Q: The target is a YagK/YfjJ domain-containing protein from Shewanella.

Target sequence: MKYISYQEWIEHGGQVYRVQAKPSGIHTQPFKTFLDELNWMLNAHSKVFLFRFDLRFSDDNQGMNNSNLLRIFFRRLVRQLQGHYQTKDIAYSWSRELEKAKQQHYHCILMMDGNRILRPHFLCIKIREIWLQISGGSPYWSRWYHFHRSDLRTQSKAIYHSSYLFKVRGKGYKPQYAKDYGHSNLREKVK

Starting binder sequence: NDDDDFDQEFQNILERRAINFEQGLDDPDKKKSLRDFINQLQALLDNLDDDDDDDDDDDDEFDPKSRKKFKRVLKKFLKRLKKILKKYKKKKKQ

Co-folded model of the target and the binder:
């Protein structure tokens, strides 16, 4: 079974997706899990809001057991967002990146019902507050998308940009038992 | 030779899908799946034509040579898949 694809496309569920595979390749399993979470959201809701952001550490806090931090971060974030936006359907994916000369980063994707959120203002406030509290670090805002389930062009762009999270580059430099990826489990719900 | 591995594996997958669609000409579920697949491939092709206008998020850019290869294969198979879709319409007139 291949876990890494070097092709600029990945087939999944009868569909073909363009990805940022060059030069290091794409970890196919976590990418396909992200697709399943996104497709669940698109089947459940007419519109999806997708937000790409990073979580960075301060210089003093490198090397923590970071999989526990991301689990705590998303648990707290999801709880607050569910209350504020009055929706339970919140999906996410994250990946850990560590380059040899740089501090580690977490790349994150959050997906919500696009009928409940249009702009990321409150979301950015909460991400910053929660991440500062648990890590002492700061987020970096990348890009957000808001698209209808029939808007295949915007979906393909969002998926292409999101595929960066799953690149092999910067993975594998981790303490024992730390995970390189994490995700929600909405794809397991019956809808 | 520098083009062959990308074109061959991608073309093999698309070829297998086209053959499978040709085997189900009287299946309305397969007709819907074929139309959806065509629409998705068309969206990919359209986005490749528009990449010059998009913001780049990082310094990992796609290879322009691989982009041309990907577009060429997409156009080839879109033409073939659209011909297969017309066969579904012709068979439903009974």
């Amino acid at each position: 079974m291949k876990y890494i694809s070097y092709q600029e496309w990945i087939e999944h569920g009868g569909q073909v997706y363009r990805v940022q595979a060059k030069p290091s390749g794409i970890h196919t399993q976590p990418f396909k899990t992200f697709l399943d979470e996104l497709n669940w959201m698109l089947n459940a809701h007419s519109k999806v809001f997708l937000f790409r952001f990073d979580l960075r550490f301060s210089d003093d806090n490198q090397g923590m057991n970071n999989s526990n931090l991301l689990r705590i971060f998303f648990r707290r974030l999801v709880r607050q967002l569910q209350g504020h936006y009055q929706t339970k359907d919140i999906a996410y994916s994250w990946s850990r990146e560590l380059e040899k000369a740089k501090q580690q980063h977490y790349h994150c994707i959050l997906m919500m019902d696009g009928n409940r959120i249009l702009r990321p203002h409150f979301l950015c406030i909460k991400i910053r507050e929660i991440w500062l509290q648990i890590s002492g670090g700061s987020p970096y805002w990348s890009r957000w998308y808001h698209f209808h389930r029939s808007d295949l062009r915007t979906q393909s762009k969002a998926i292409y940009h999101s595929s960066y999270l799953f690149k092999v580059r910067g993975k594998g430099y981790k303490p024992q038992y730390a995970k390189d990826y994490g995700h929600s489990n909405l794809r397991e719900k019956v809808k | 030779n520098d083009d062959d591995d990308f074109d061959q594996e991608f073309q093999n997958i698309l070829e297998r899908r086209a053959i499978n669609f040709e085997q189900g000409l009287d299946d309305p579920d397969k007709k819907k799946s074929l139309r959806d697949f065509i629409n998705q491939l068309q969206a990919l092709l359209d986005n490749l034509d528009d990449d010059d206008d998009d913001d780049d998020d990082d310094d990992d850019e796609f290879d322009p040579k691989s982009r041309k290869k990907f577009k060429r294969v997409l156009k080839k198979f879109l033409k073939r898949l659209k011909k297969i879709l017309k066969k579904y319409k012709k068979k439903k007139k009974q």

A: All structures and binding effects here are model predictions, and experiments might show something different.

Q: What happens to the starting binder with alanine in place of Gly24, phenylalanine in place of Gln40 and isoleucine in place of Leu74?

A: Together they are predicted to diminish binding. Neither version can be placed reliably on the target, so contacts offer no explanation. The starting binder remains the reference.

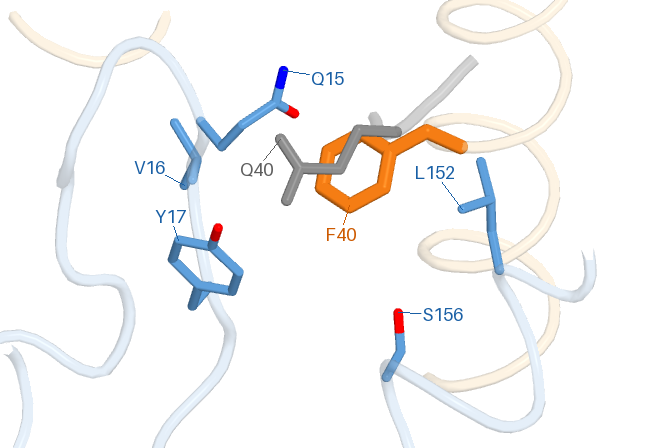
Phenylalanine in place of Gln40 near target Gln15, Val16 and Tyr17, with the old side chain gray, the new one orange and target residues blue. Here and below, any dashes link polar atoms that lie close in one sampled model; only those that persist from model to model count as bonds in the text.

Q: What about leucine in place of Phe10, in the first helix?

A: This is predicted to boost binding, and the design becomes the reference. The binder now has a well-defined position, with Leu10 against the target's Trp9 and Val16. A smaller hydrophobic side chain probably fits that surface better than a rigid ring.

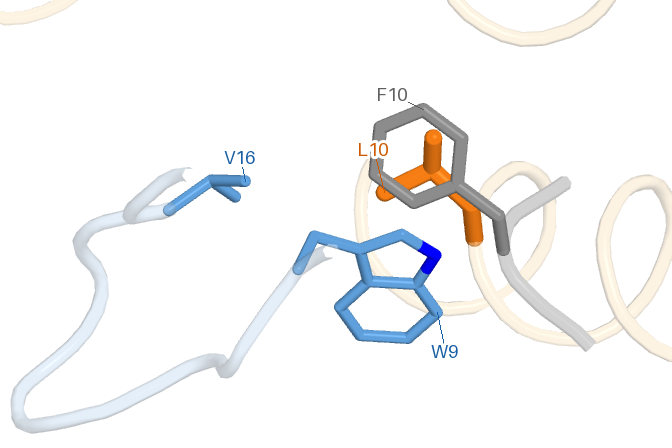
Leucine in place of Phe10, with target Trp9 and Val16.

Q: And tryptophan in place of Asp51, in the second helix?

A: It is predicted to diminish binding. Tryptophan touches the target's Arg18, Ser156, Lys157 and Tyr160, but gives up aspartate's salt bridge to Arg18, while binder Leu44 loses contact with target Val16. The charge pair seems worth more than the added bulk.

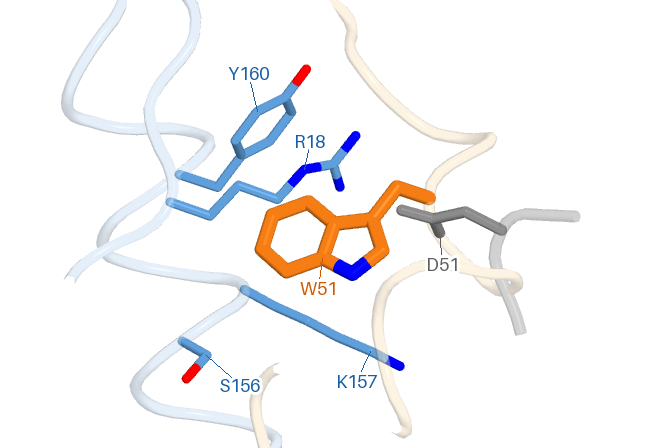
Tryptophan in place of Asp51, with target Arg18, Ser156, Lys157 and Tyr160.

Q: How does tyrosine in place of Leu10 fare?

A: That substitution is predicted to diminish binding sharply. Leucine's fit against target Trp9 and Val16 gives way to an uncertain placement. As with the original phenylalanine, an aromatic ring may be too bulky here.

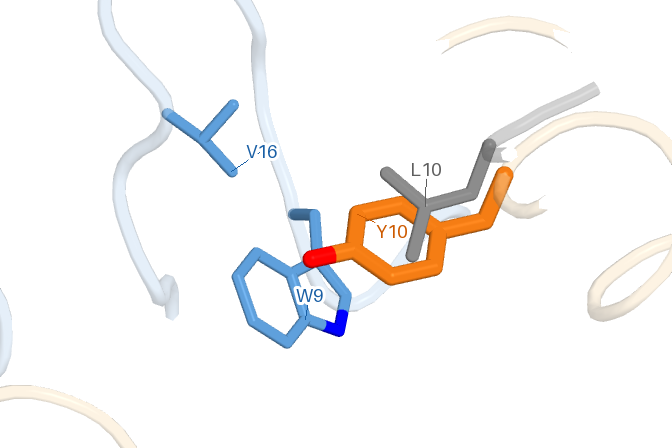
Tyrosine in place of Leu10, with target Trp9 and Val16.

Q: What does glutamate in place of Asp60 do?

A: Predicted binding is about unchanged, so the reference stands. This loop residue leaves the target's Tyr160 and only grazes Lys22 and Pro23, while binder Glu61 gains a salt bridge to target Lys167. The changes may offset each other.

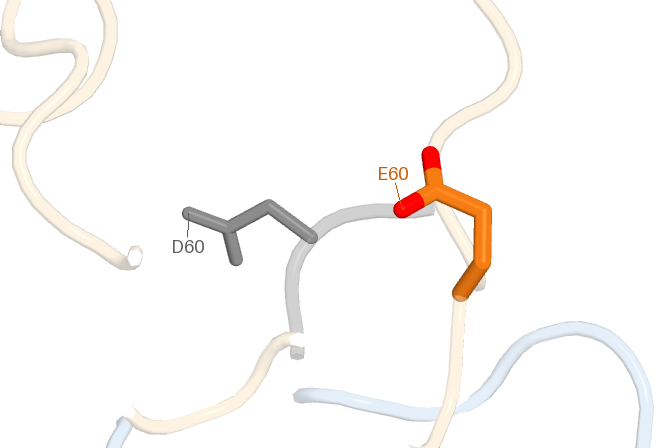
Glutamate in place of Asp60, with the old binder overlaid on the new pose and no target residue near enough to draw.

Q: And glycine in place of Ala43?

A: Glycine is predicted to diminish binding greatly, leaving no dependable pose. Alanine rests against the target's Leu152 and Arg153. Removing its methyl group probably costs that contact and loosens the second helix.

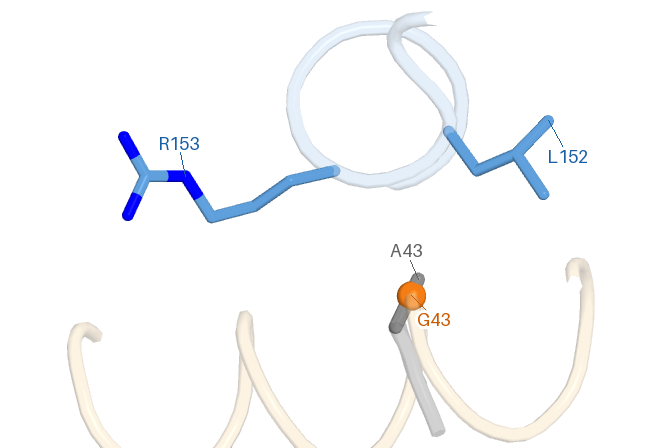
Glycine in place of Ala43, with target Leu152 and Arg153.

Q: What about tryptophan in place of Asp46, further along that helix?

A: The design is predicted to diminish binding. Both side chains lie against target Arg153, but binder Asn47 loses its hydrogen bond to Arg153 and its contact with target Lys157. The large ring may disturb its neighbor, and it removes a negative charge beside a positive patch.

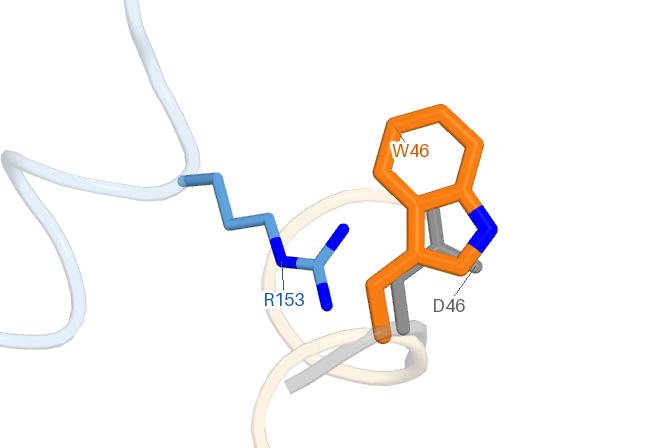
Tryptophan in place of Asp46, with target Arg153.

Q: How about methionine in place of Phe70, in the third helix?

A: Methionine is predicted to diminish binding. It still touches target Trp9, and binder Asp60 gains a salt bridge to target Lys167, so the contacts alone don't explain the decline. A flat ring may suit the tryptophan better than a flexible chain.

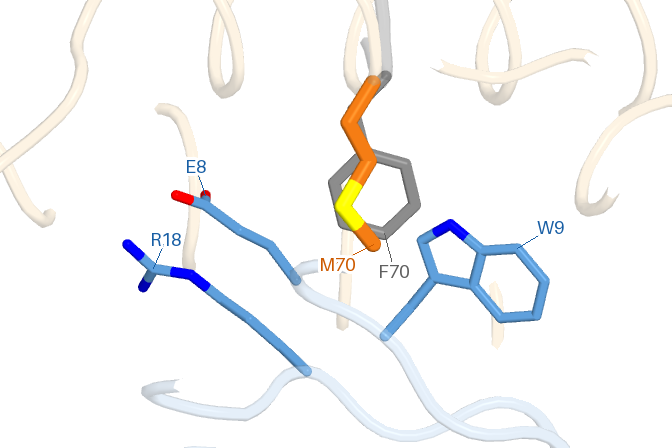
Methionine in place of Phe70, with target Glu8, Trp9 and Arg18.

Q: What follows from histidine in place of Leu44, in the second helix?

A: Histidine is predicted to boost binding, giving a new reference that also keeps Leu10. Leucine lies against target Val16, whereas histidine hydrogen-bonds to that residue's backbone and rests on target Trp9. A polar ring plausibly suits this spot by doing both jobs.

The first helix adjusts too. Binder Phe6 and Glu9 leave target Trp9, Glu9 meets target Gln7, Ile13 reaches target Val16, and Arg16 forms a salt bridge with target Glu11.

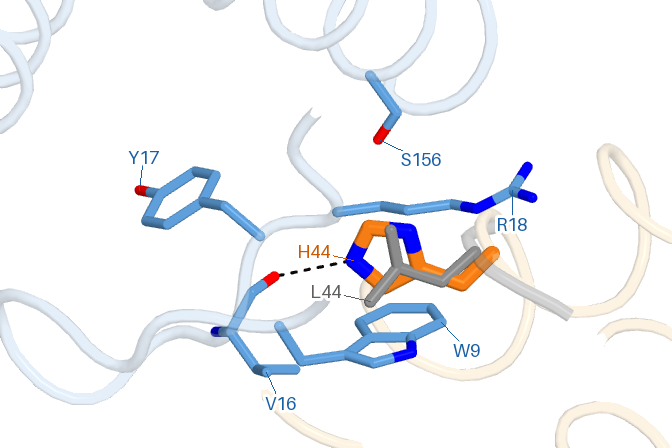
Histidine in place of Leu44, with target Trp9, Val16 and Arg18.

Q: And tyrosine in place of Phe70?

A: The added hydroxyl is predicted to diminish binding severely, and the binder's placement becomes uncertain. Phenylalanine sits against target Glu8 and Trp9, where there may be no room or bonding partner for a polar tip.

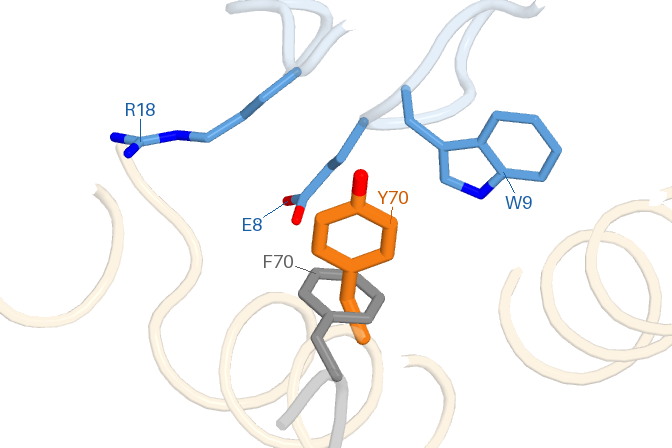
Tyrosine in place of Phe70, with target Glu8, Trp9 and Arg18.

Q: What about asparagine in place of the binder's Glu9?

A: Binding is predicted to hold about steady. Asparagine keeps the contact with target Gln7 and adds a hydrogen bond to the backbone of target Trp9, with no evident benefit. The reference keeps glutamate.

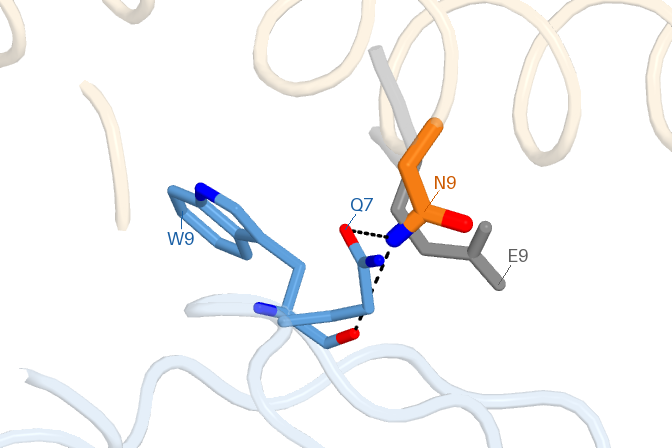
Asparagine in place of binder Glu9, with target Gln7 and Trp9.

Q: What happens with phenylalanine in place of Leu10, valine in place of Leu48 and valine in place of Phe70?

A: This combination is predicted to diminish binding greatly, with no reliable pose. In the reference, Leu10 touches target Trp9, Leu48 target Arg18, and Phe70 target Glu8 and Trp9. Restoring Phe10 undoes an earlier gain and the valines may leave gaps, but their effects can't be separated.

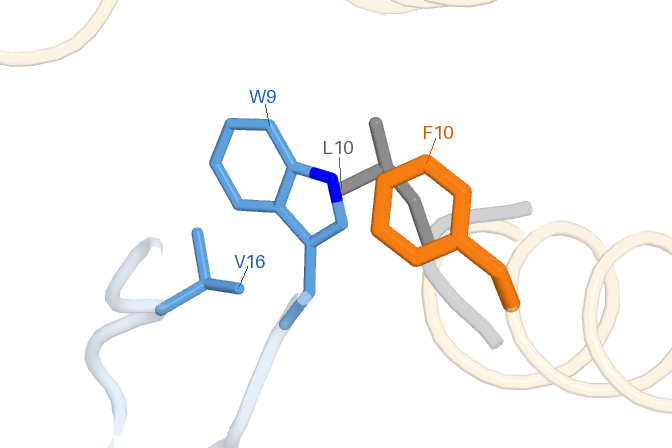
Phenylalanine in place of Leu10, overlaid on the earlier pose, with target Trp9 and Val16.

Q: And leucine in place of Ile13, serine in place of Asp60 and lysine in place of Phe70?

A: These are also predicted to diminish binding steeply, leaving the pose unresolved. Ile13 normally nestles against target Trp9, Glu11 and Val16, while Asp60 only brushes target Tyr160. Trading Phe70's ring for a charge beside Trp9 is a plausible cause, though it isn't isolated.

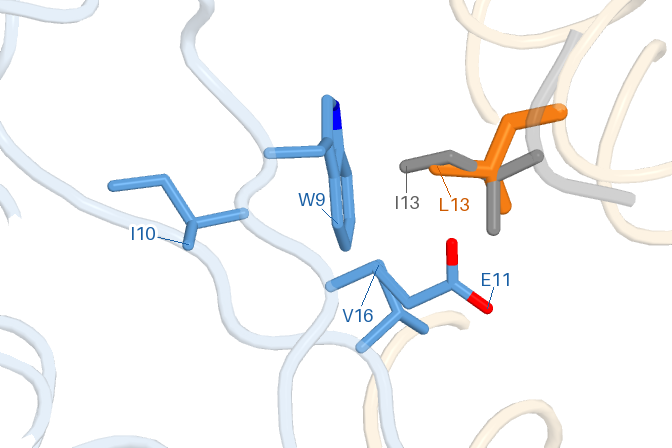
Leucine in place of Ile13, with target Trp9, Glu11 and Val16.

Q: What does arginine in place of Gln40 do?

A: Arginine is predicted to diminish binding drastically, and no clear placement survives. From the second helix, glutamine lies along target Gln15 and hydrogen-bonds to it and to the backbone of target Val16. A longer, charged side chain probably can't reproduce that geometry.

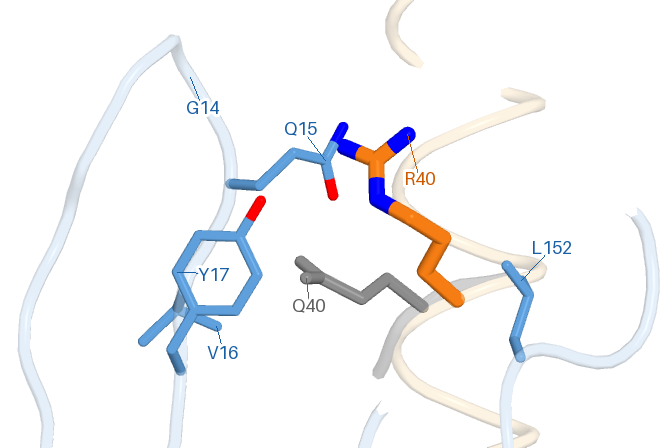
Arginine in place of Gln40, overlaid on the earlier pose, with target Gln15, Val16 and Tyr17.

Q: How about arginine in place of Asp5, glutamine in place of Phe6 and asparagine in place of Glu9?

A: The set is predicted to boost binding, and all three join the reference. Phe6 has no lasting target contact, but Gln6 hydrogen-bonds to the target's Gln7 and the backbone of Tyr6 and Glu8, and touches Lys22. Binder Phe62 also gains contact with target Arg18.

Neither residue at position 5 holds a target contact, and Asn9, which changes little alone, stays against target Gln7. Glutamine's amide pairing with an exposed loop is therefore the likeliest explanation, though no design tests it separately.

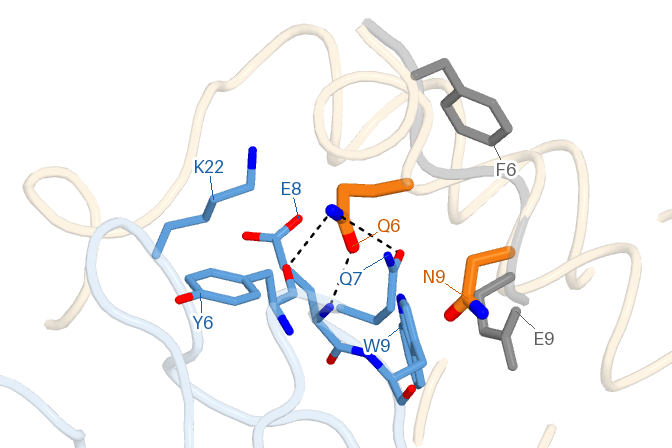
Glutamine in place of Phe6 and asparagine in place of Glu9, with the old binder overlaid on the new pose, beside target Tyr6, Gln7, Glu8 and Lys22.

Q: And phenylalanine in place of Leu74, in the third helix?

A: Little change in binding is predicted, so leucine stays. The ring meets target Trp9, which leucine hardly reaches, and binder Gln40 settles against target Val16. However, binder Ile13 loses contact with Trp9 and binder Phe37 with Val16, perhaps canceling the gains.

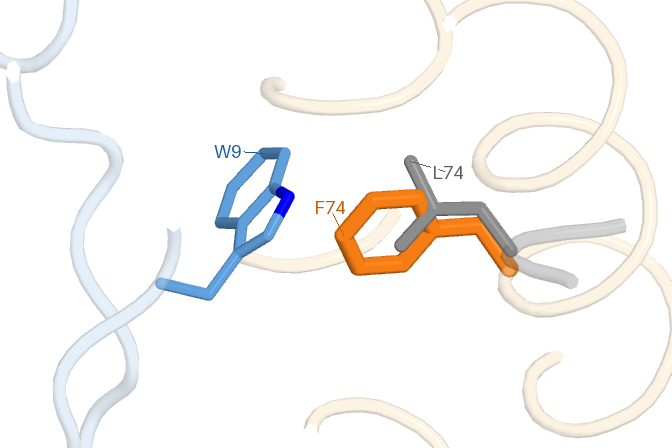
Phenylalanine in place of Leu74, with target Trp9.

Q: What about arginine in place of Asp36, in the second helix?

A: Predicted binding stays much the same, as does the reference. Aspartate just skims target Gln15 and arginine makes no lasting contact, suggesting a peripheral position. Binder Gln40 trades its hydrogen bond to Gln15 for contact with target Val16, while binder Phe37 leaves Gln15 and Phe62 leaves target Arg18.

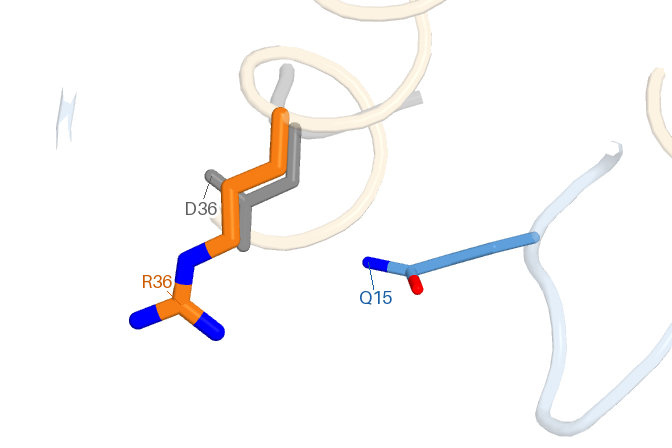
Arginine in place of Asp36, with target Gln15.

Q: What does tyrosine in place of Phe70 do in the current reference?

A: Again it is predicted to diminish binding severely. Phenylalanine's seat against target Glu8 and Trp9 gives way to an uncertain pose, so the added contacts elsewhere apparently can't make up for the hydroxyl.

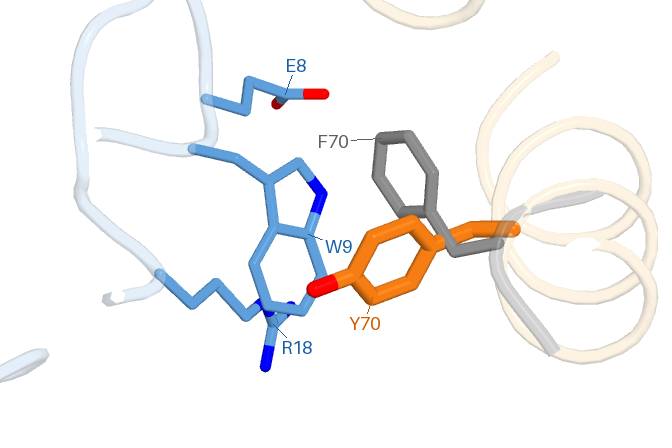
Tyrosine in place of Phe70, overlaid on the earlier pose, with target Glu8, Trp9 and Arg18.

Q: Which design is best overall?

A: The reference carrying Arg5, Gln6, Asn9, Leu10 and His44 is predicted to bind far better than the start, with a confidently modelled interface.

Its sequence is: NDDDRQDQNLQNILERRAINFEQGLDDPDKKKSLRDFINQLQAHLDNLDDDDDDDDDDDDEFDPKSRKKFKRVLKKFLKRLKKILKKYKKKKKQ

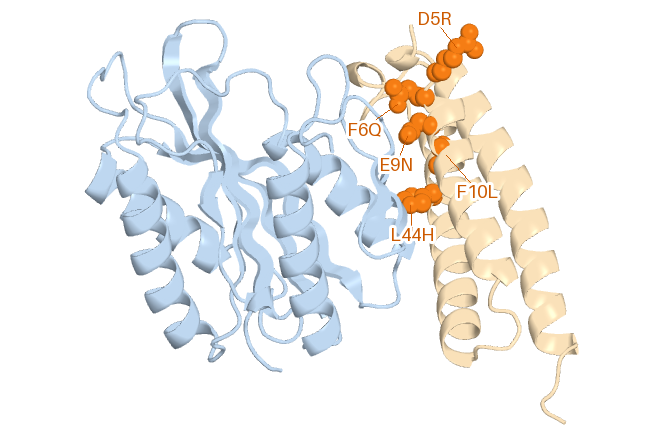
The whole final complex, with the target pale blue, the binder pale orange and side chains that differ from the start as orange spheres.

Q: What does this target want from a binder?

A: The predictions favor well-fitted hydrophobic side chains around the target's Trp9 and Val16: leucine at binder position 10 and phenylalanine at 70, supported by Ile13 and Phe37. They also favor polar groups that reach the target's backbone, namely binder His44 and Gln40 at Val16, and probably Gln6 at the Tyr6 to Glu8 loop.

Beside the target's Leu152 and Arg153, the predictions favor keeping binder Ala43, with Asp46 and Asn47 nearby. Salt bridges complete the interface, joining binder Asp50 to target Arg153, Asp51 to target Arg18, and Arg16 to target Glu11.

They disfavor aromatic rings at binder position 10, tyrosine or methionine at 70, arginine at 40, glycine at 43 and tryptophan at 46 or 51. Extra contacts alone often bring no predicted gain, so shape and the right polar partner appear to matter more than size.